Designing a nanobody against a bacterial deaminase-reductase domain protein

A leucine on one of the target's helices lies against a cluster of phenylalanines from the starting nanobody. The target is a bacterial bifunctional deaminase-reductase C-terminal domain-containing protein from Actinomycetota. All structures and binding effects here come from computation, not measurement.

Target sequence: MSWLENYQPLTGVRLNMVAGPGGELIDDLGSSRGISNDLDRKLIGQLRSVSDALVTGGNTARRENYKNSQTLQLFVISHLERSADGRIILTPPENVHLGTWVLSTLRYLGFERILLEVGPSLAKEFLAADLVDEFCLTIPVGGLEVAKKVIKGLDSSLVISESLMKEQTLFTRWRRGND

Starting nanobody: DVQLVESGGGLVQAGGSLRLSCAASGFTFSKDFMYWGRQAPGKGREWVSGIAPGGGFTAYASSVKGRFTISRDNAKNTLYLQMNNLKPEDTALYYCVKDKGGGRFRVFFVDDLDYWGQGTQVTVSS

Here is the predicted structure of the unmutated complex.
């Protein structure tokens, strides 16, 4: 069985991020693209294939080659009210919790397997509100200490549920702890 | 026995307005995602706009955003499209569309999976 098949469909919210060797979550261009590697891109493909909604931030959507399919609908969180063919713009109202509003809207629209590929600020908001069922964190170069540093900075209440080293790339999964 | 009957099309000068209606029957209208599509002569079908069952979420193709407004009246089983600032490029046969078994909002059409009305012609003169 391929190691990718350990990442099965999840009814709920999955967050996926990649971090560099110093724990950095974005590159000099404001995205994760310069941090990622081929194994991380394979994981991204698997996670998208088992999801029905992909949620991104506005800057990521403008620089990416994301594609709709009959099984995956792209959503962009943006306060710029612009239509983008093949993508649905989510503009949270003022004075509501962004993560709660986004997820309730997706469920209202019929989506159940939600993948978040958002930047660190949005990721922290979703995590702080206990809205993430599984956090997938990939370390292309580095080990578990880097992953723990990133988790501590985002949500120190998360506990590791799985880790796998593959060709120097560390794949980790994290879930809310029972405390 | 799903039926979708569009009306309100016509000839209008550029810059003008039209309001399309779609009378729906044969299904529980208030629980379905509804859409407008269009087809210009010699071109494929184009997704124009969609609306969630309760009306609380709408989306538009980039070519019509800011000019068109989708709405619904669930008590009357009627879907609407208000079209303002019409352009010659908007000339098309406009269709009311329902998903055959969709539980998800969509921004594209699949002919095998959708019900389409007969259409109402909108012609915009320059």
């Amino acid at each position: 069985m391929s190691w990718l098949e350990n990442y099965q469909p999840l009814t709920g919210v999955r967050l996926n991020m990649v971090a560099g060797p110093g724990g950095e979550l974005i590159d000099d261009l404001g995205s994760s693209r310069g941090i990622s590697n081929d194994l991380d891109r394979k994981l991204i493909g698997q996670l998208r294939s088992v999801s029905d909604a992909l949620v991104t931030g506005g800057n990521t959507a403008r620089r990416e080659n994301y594609k709709n399919s009959q099984t995956l609908q792209l959503f962009v969180i943006s306060h710029l009210e612009r239509s983008a063919d093949g993508r649905i713009i989510l503009t949270p109202p003022e004075n509501v919790h962004l993560g709660t509003w986004v997820l309730s809207t997706l469920r209202y629209l019929g989506f159940e397997r939600i993948l978040l590929e958002v930047g660190p600020s949005l990721a922290k908001e979703f995590l702080a509100a206990d809205l993430v069922d599984e956090f997938c964190l990939t370390i292309p170069v580095g080990g578990l200490e880097v992953a723990k540093k990133v988790i501590k900075g985002l949500d120190s209440s998360l506990v590791i549920s799985e880790s796998l080293m593959k060709e120097q790339t560390l794949f980790t999964r994290w879930r809310r702890g029972n405390d | 026995d799903v039926q979708l009957v569009e009306s309100g099309g016509g000839l209008v000068q550029a810059g003008g307005s039209l309001r399309l209606s779609c009378a729906a029957s044969g299904f529980t209208f208030s629980k379905d995602f509804m859409y407008w599509g269009r087809q210009a002569p010699g071109k494929g079908r184009e997704w124009v706009s969609g609306i969630a069952p309760g009306g609380g979420f709408t989306a538009y193709a980039s070519s019509v955003k800011g000019r068109f407004t989708i709405s619904r009246d669930n008590a009357k089983n009627t879907l609407y499209l208000q079209m303002n600032n019409l352009k010659p490029e908007d000339t098309a046969l406009y269709y009311c569309v329902k998903d055959k078994g969709g539980g998800r909002f969509r921004v594209f059409f699949v002919d095998d999976l959708d019900y389409w009305g007969q259409g109402t012609q909108v012609t915009v003169s320059s």

Numbering runs sequentially along each chain, not by an antibody scheme, and that leucine is target Leu109. Each variant changes the binder and is made from, and compared with, the incumbent, the best design so far.

1. Q: Binder Phe57, in CDR2, rests on target Ile88, Leu90, Thr105 and Leu109. Binder Phe105, in CDR3, touches Ile88 and Leu109 and shares a backbone hydrogen bond with the latter. What does F57L/F105I do?
A: It is expected to reduce affinity greatly, and no reliable pose emerges. Smaller aliphatic side chains may underfill this hydrophobic patch, though neither change is isolated.

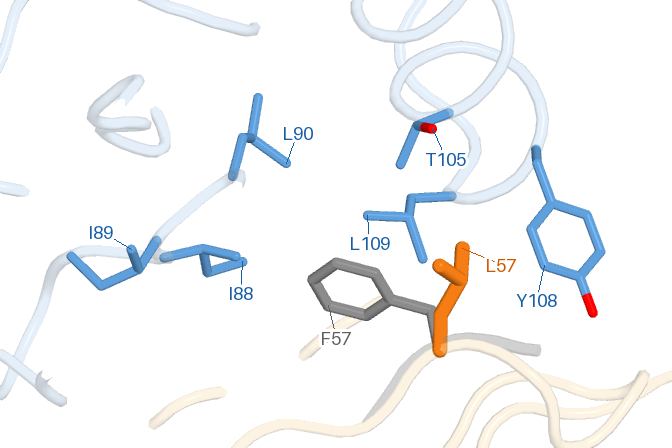
F57L on the earlier pose, old side chain gray and new orange, with target residues including Ile88, Leu90 and Leu109 in blue. Only one of the repeated predictions is pictured each time, with dashes for its possible hydrogen bonds; the description keeps to bonds found in a majority of the models.

2. Q: Binder Gly103, in CDR3, only grazes target Leu109 and Gly110. How does G103D fare?
A: This is a far poorer predicted binder, with no dependable placement. Such light contacts do not explain it; perhaps the loop needs glycine's flexibility.

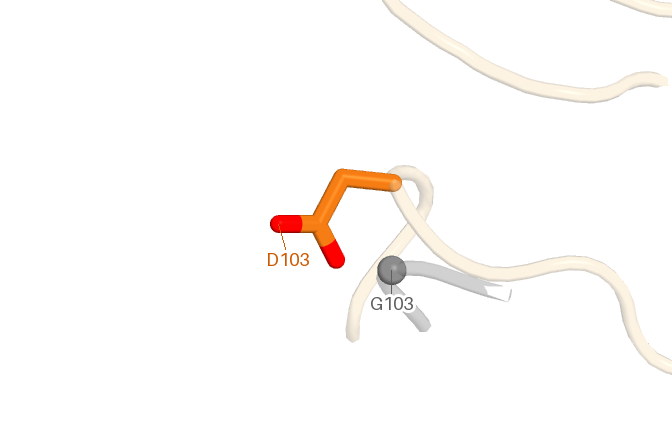
G103D on the earlier pose, with no target residue near enough to draw.

3. Q: What happens when F57M puts methionine where the binder's ring meets target Ile88, Leu90, Thr105 and Leu109?
A: Predicted affinity falls steeply, and the pose becomes uncertain. A flexible chain, although hydrophobic, probably cannot replace a broad, rigid face.

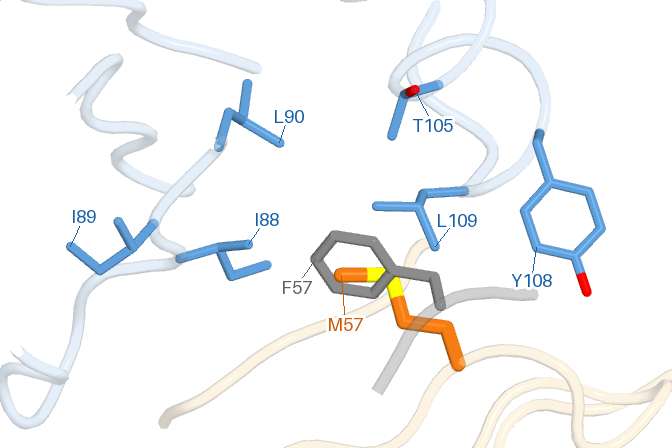
F57M beside target Ile88, Leu90, Thr105 and Leu109.

4. Q: Binder Pro53, in CDR2, brushes target Tyr108, while binder Phe57 covers the hydrophobic patch. What follows from P53M/F57D?
A: A much poorer predicted binder results, without a settled pose. Burying a carboxylate is the likely cost, but the methionine's share is unknown.

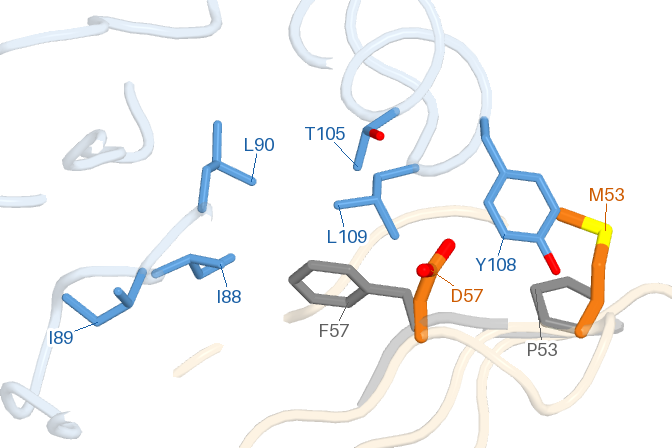
P53M/F57D on the earlier pose, near target Ile88, Leu90, Tyr108 and Leu109.

5. Q: Binder Arg104, in CDR3, forms a salt bridge with target Asp52, touches target Gly110 and Phe111, and lies near the like charge of target Arg113. With binder Pro53 skimming Tyr108, what does P53V/R104K do?
A: It is expected to enhance affinity and becomes the incumbent. Lys104 keeps the salt bridge and Phe111 contact and hydrogen-bonds to the Gly110 backbone. The backbones of binder Val53 and Gly56 now bond to target Tyr108, and that of binder Val107 to target Gln73, while binder Phe108 leaves target Gln70. Lysine may ease the repulsion and removing proline may free CDR2, but the credit cannot be divided.

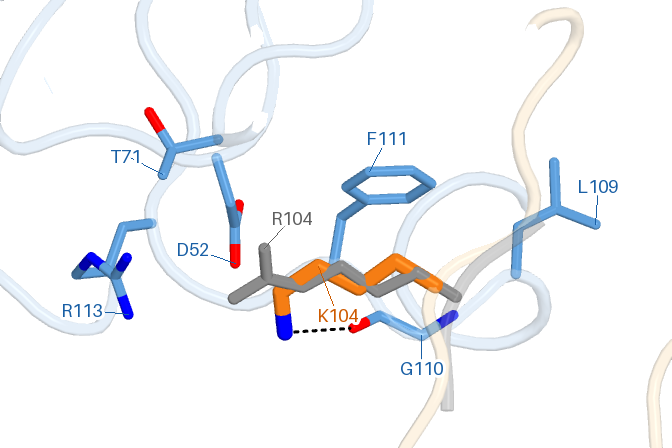
R104K among target Asp52, Gly110, Phe111 and Arg113.

6. Q: Binder Phe33, in CDR1, leans on target Leu109. What comes of enlarging the ring with F33W?
A: The variant is a poorer predicted binder. Trp33 still touches Leu109, but hydrogen bonds from binder Gly56 to target Tyr108 and binder Lys104 to target Gly110 disappear. The extra bulk may nudge the neighboring loops.

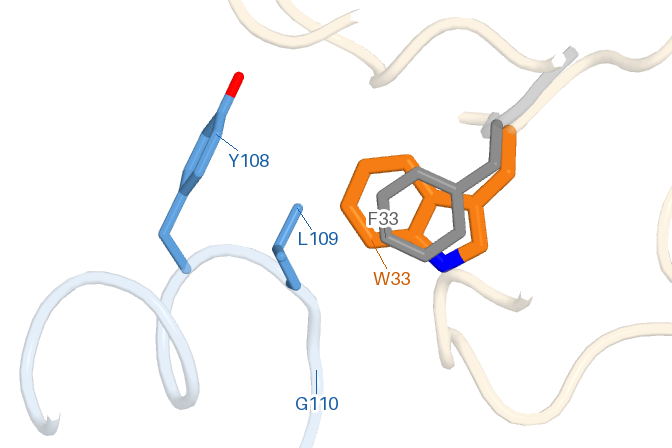
F33W beside target Tyr108, Leu109 and Gly110.

7. Q: Binder Phe57 and Phe105 both contact target Ile88 and Leu109. How does F57H/F105I compare?
A: Expected affinity drops sharply, and no convincing complex forms. Histidine may be too polar for the patch, and isoleucine too small.

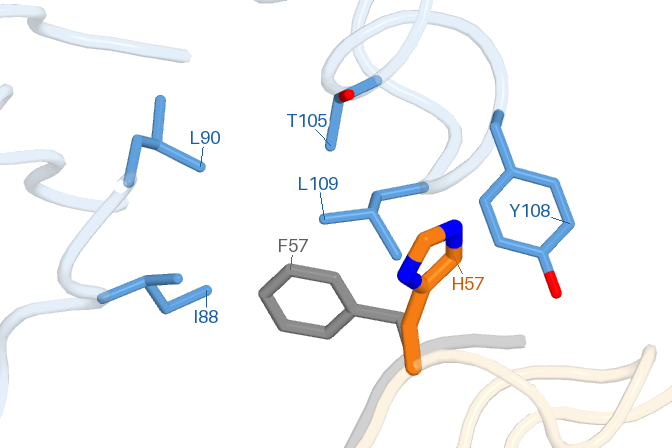
F57H on the earlier pose, facing target Ile88, Leu90 and Leu109.

8. Q: In the incumbent, Arg106 of CDR3 hydrogen-bonds to the backbone of target Gln70. What is the effect of R106L?
A: It gives a far poorer predicted binder that cannot be placed reliably. Leucine's side chain has no hydrogen-bond donor, which plausibly costs the loop an anchor.

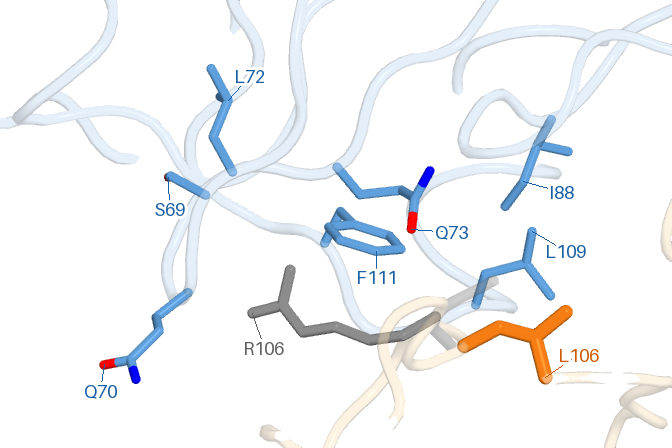
R106L on the earlier pose, near target Gln70, Leu72 and Gln73.

9. Q: Binder Phe33 and Phe57 share target Leu109. What if F33Y/F57Y adds a hydroxyl to each?
A: The pair is expected to reduce affinity greatly. Tyr33 keeps Leu109 and bonds to the target backbone at Tyr108 and Leu109, but Tyr57 trades target Leu90 and Thr105 for Tyr108. Binder Ser62 and Lys104 lose hydrogen bonds to target Asp85 and Gly110, respectively. The new bonds apparently fail to repay these losses.

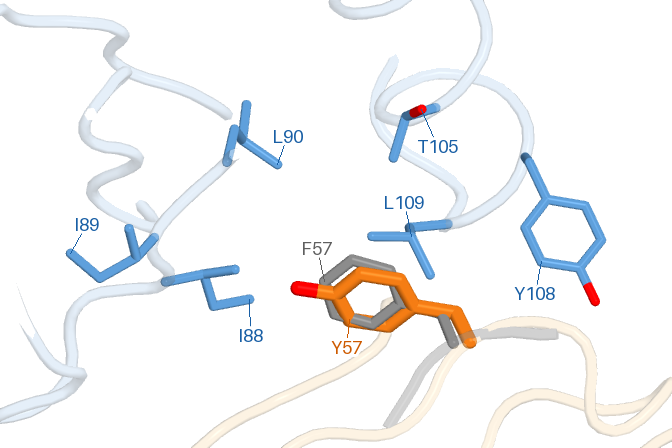
F57Y with target Ile88, Leu90, Thr105, Tyr108 and Leu109.

10. Q: Binder Arg106 bonds to target Gln70, and binder Val110, also in CDR3, sits against it. Where does R106A/V110I land?
A: Far below the incumbent in predicted affinity, with no clear pose. Losing arginine's reach could suffice, although the bulkier isoleucine may contribute.

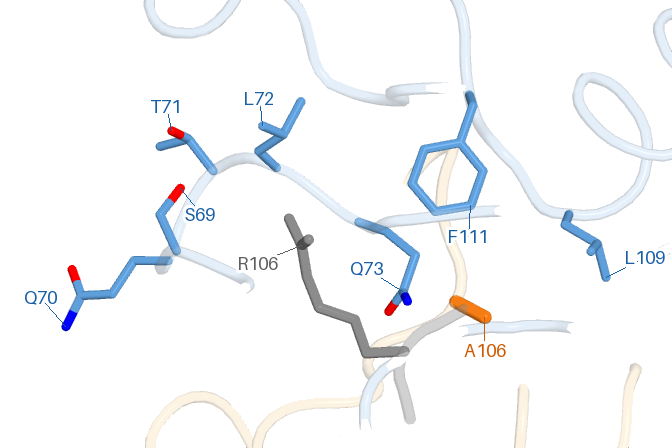
R106A on the earlier pose, near target Ser69, Gln70 and Leu72.

11. Q: Suppose R106F replaces the binder's link to the target Gln70 backbone with a large ring. What then?
A: The result is a much poorer predicted binder of uncertain placement. Bulk seems no substitute for arginine's charged, hydrogen-bonding tip.

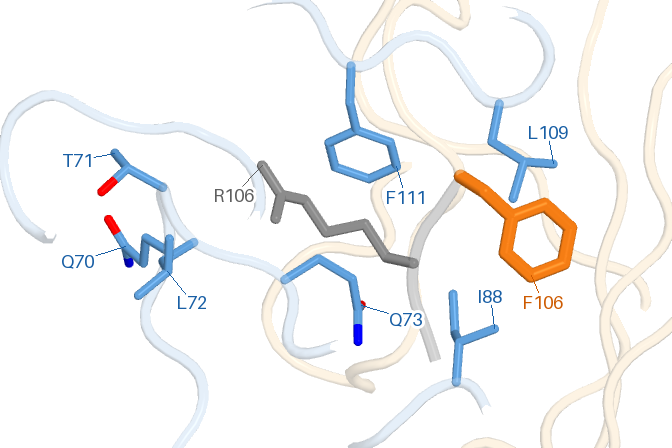
R106F on the earlier pose, near target Gln70, Leu72 and Phe111.

12. Q: Binder Phe108, in CDR3, lies against target Asn68 and Ser69. What does F108N do?
A: Predicted affinity is essentially unchanged, and the incumbent stays. Asn108 makes no lasting contact, binder Ser62 and Lys104 lose their bonds to target Asp85 and Gly110, and binder Val107 leaves target Arg87. These contacts, like the ring's, probably contribute little.

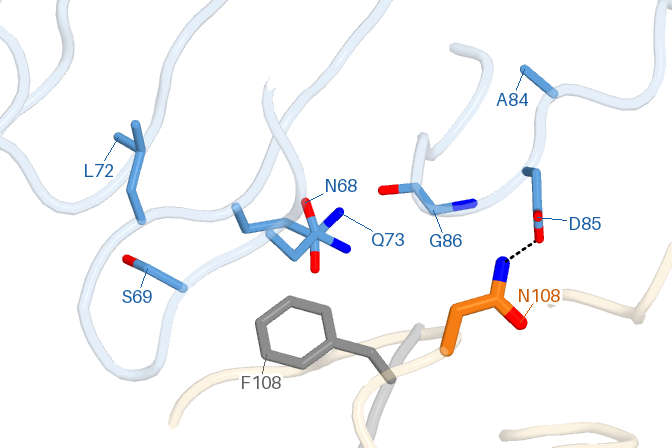
F108N near target Asn68, Ser69 and Gln73.

13. Q: How does F57I fare, setting a branched chain where the binder's ring spans target Ile88, Leu90, Thr105 and Leu109?
A: It is expected to reduce affinity. Ile57 reaches only target Tyr108 and Leu109, and binder Gly56 and Lys104 lose their bonds to Tyr108 and Gly110. Isoleucine appears too short to span the patch.

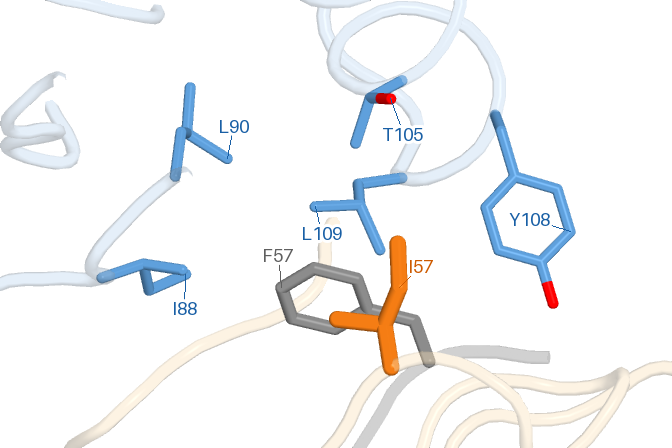
F57I with target Ile88, Leu90, Tyr108 and Leu109.

14. Q: Binder Val107, in CDR3, touches target Gly86, Arg87 and Ile88, and its backbone bonds to target Gln73. What follows from V107S?
A: This is a better predicted binder and the new incumbent. Ser107 retains the backbone bond and Ile88 contact, while its hydroxyl bonds to Gln73 and the backbones of Gly86 and Arg87. It likely satisfies polar groups that valine merely covers.

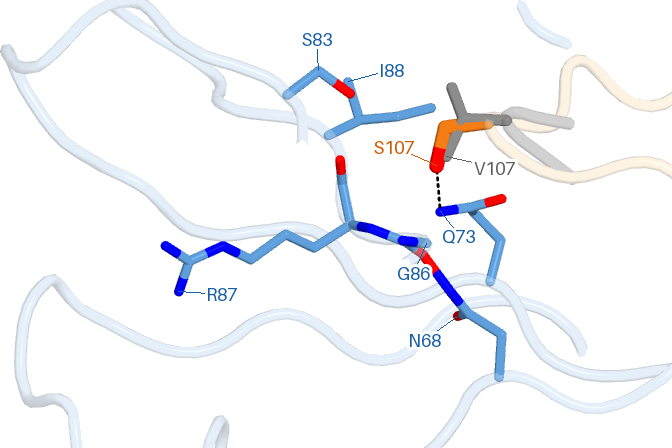
V107S among target Gln73, Gly86, Arg87 and Ile88.

15. Q: Binder Phe105 meets target Ile88 and Leu109, and binder Ser107 bonds to target Gln73, Gly86 and Arg87. What about F105W/S107N?
A: A large reduction in affinity is expected, and no trustworthy pose remains. Both side chains grow, so either may crowd its site.

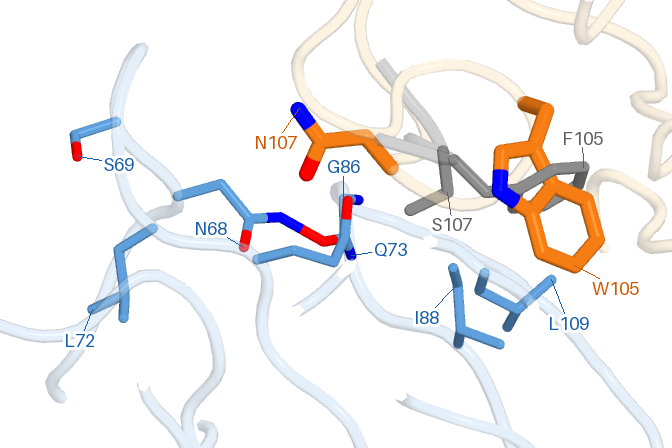
F105W/S107N on the earlier pose, near target Gln73, Gly86, Ile88 and Leu109.

16. Q: Binder Phe33 rests on target Leu109, while binder Gly103 hardly reaches Leu109 and Gly110. How does F33E/G103A compare?
A: It is a far poorer predicted binder, lacking a clear pose. A charge beside the leucine, a stiffer loop, or both could be responsible.

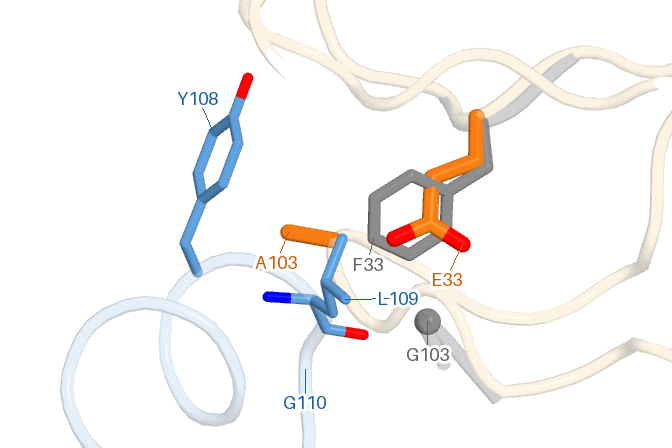
F33E/G103A on the earlier pose, beside target Tyr108, Leu109 and Gly110.

17. Q: Binder Arg106 bonds to the target Gln70 backbone, whereas binder Asp112, in CDR3, has no persistent target contact. What does R106Y/D112M do?
A: It is expected to reduce affinity severely, leaving the pose unresolved. The other arginine replacements suggest that its loss is enough, though D112M is not tested alone.

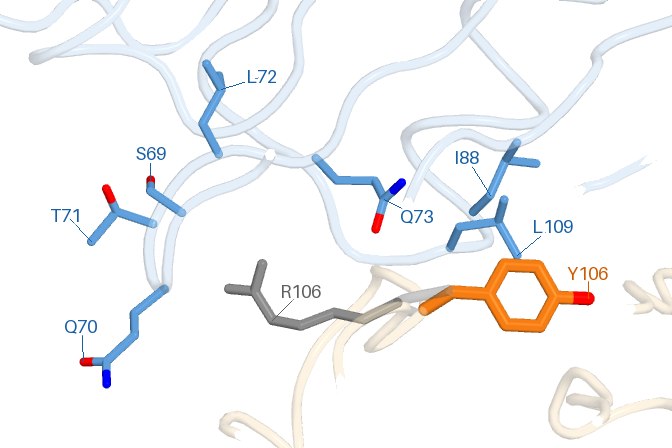
R106Y on the earlier pose, near target Gln70, Leu72 and Gln73.

The best design overall is variant 14, carrying P53V/R104K/V107S. It is a far better predicted binder than the start, with a confidently modelled interface.

Final nanobody: DVQLVESGGGLVQAGGSLRLSCAASGFTFSKDFMYWGRQAPGKGREWVSGIAVGGGFTAYASSVKGRFTISRDNAKNTLYLQMNNLKPEDTALYYCVKDKGGGKFRSFFVDDLDYWGQGTQVTVSS

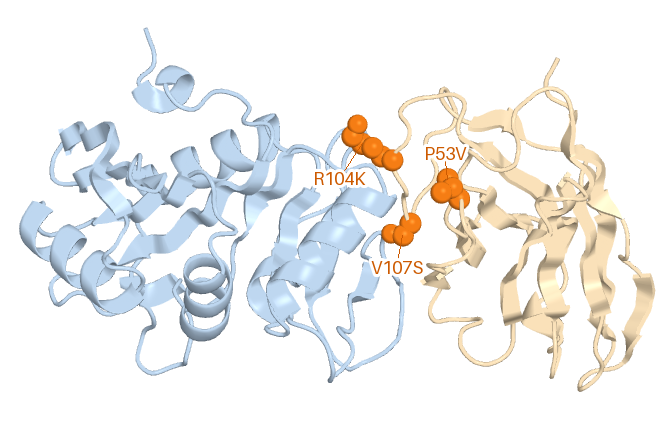
The final complex, target pale blue and binder pale orange, with the side chains changed by P53V/R104K/V107S as orange spheres.

The predictions favor phenylalanines at binder positions 33, 57 and 105, gathered around target Leu109 and the adjoining hydrophobic patch. The case is strongest for Phe57 and least direct for Phe105, which is never changed alone.

Around that core, they favor binder Arg106 reaching the target Gln70 backbone and a small hydroxyl side chain at binder position 107 facing target Gln73, Gly86 and Arg87. Binder Val53 and Lys104 are favored as a pair, with the CDR2 backbone bonding to target Tyr108 and the lysine bridging to target Asp52. Binder position 108 tolerates asparagine.

They disfavor shrinking, enlarging or adding polarity to the core rings, replacing binder Arg106, and putting aspartate in place of binder Gly103.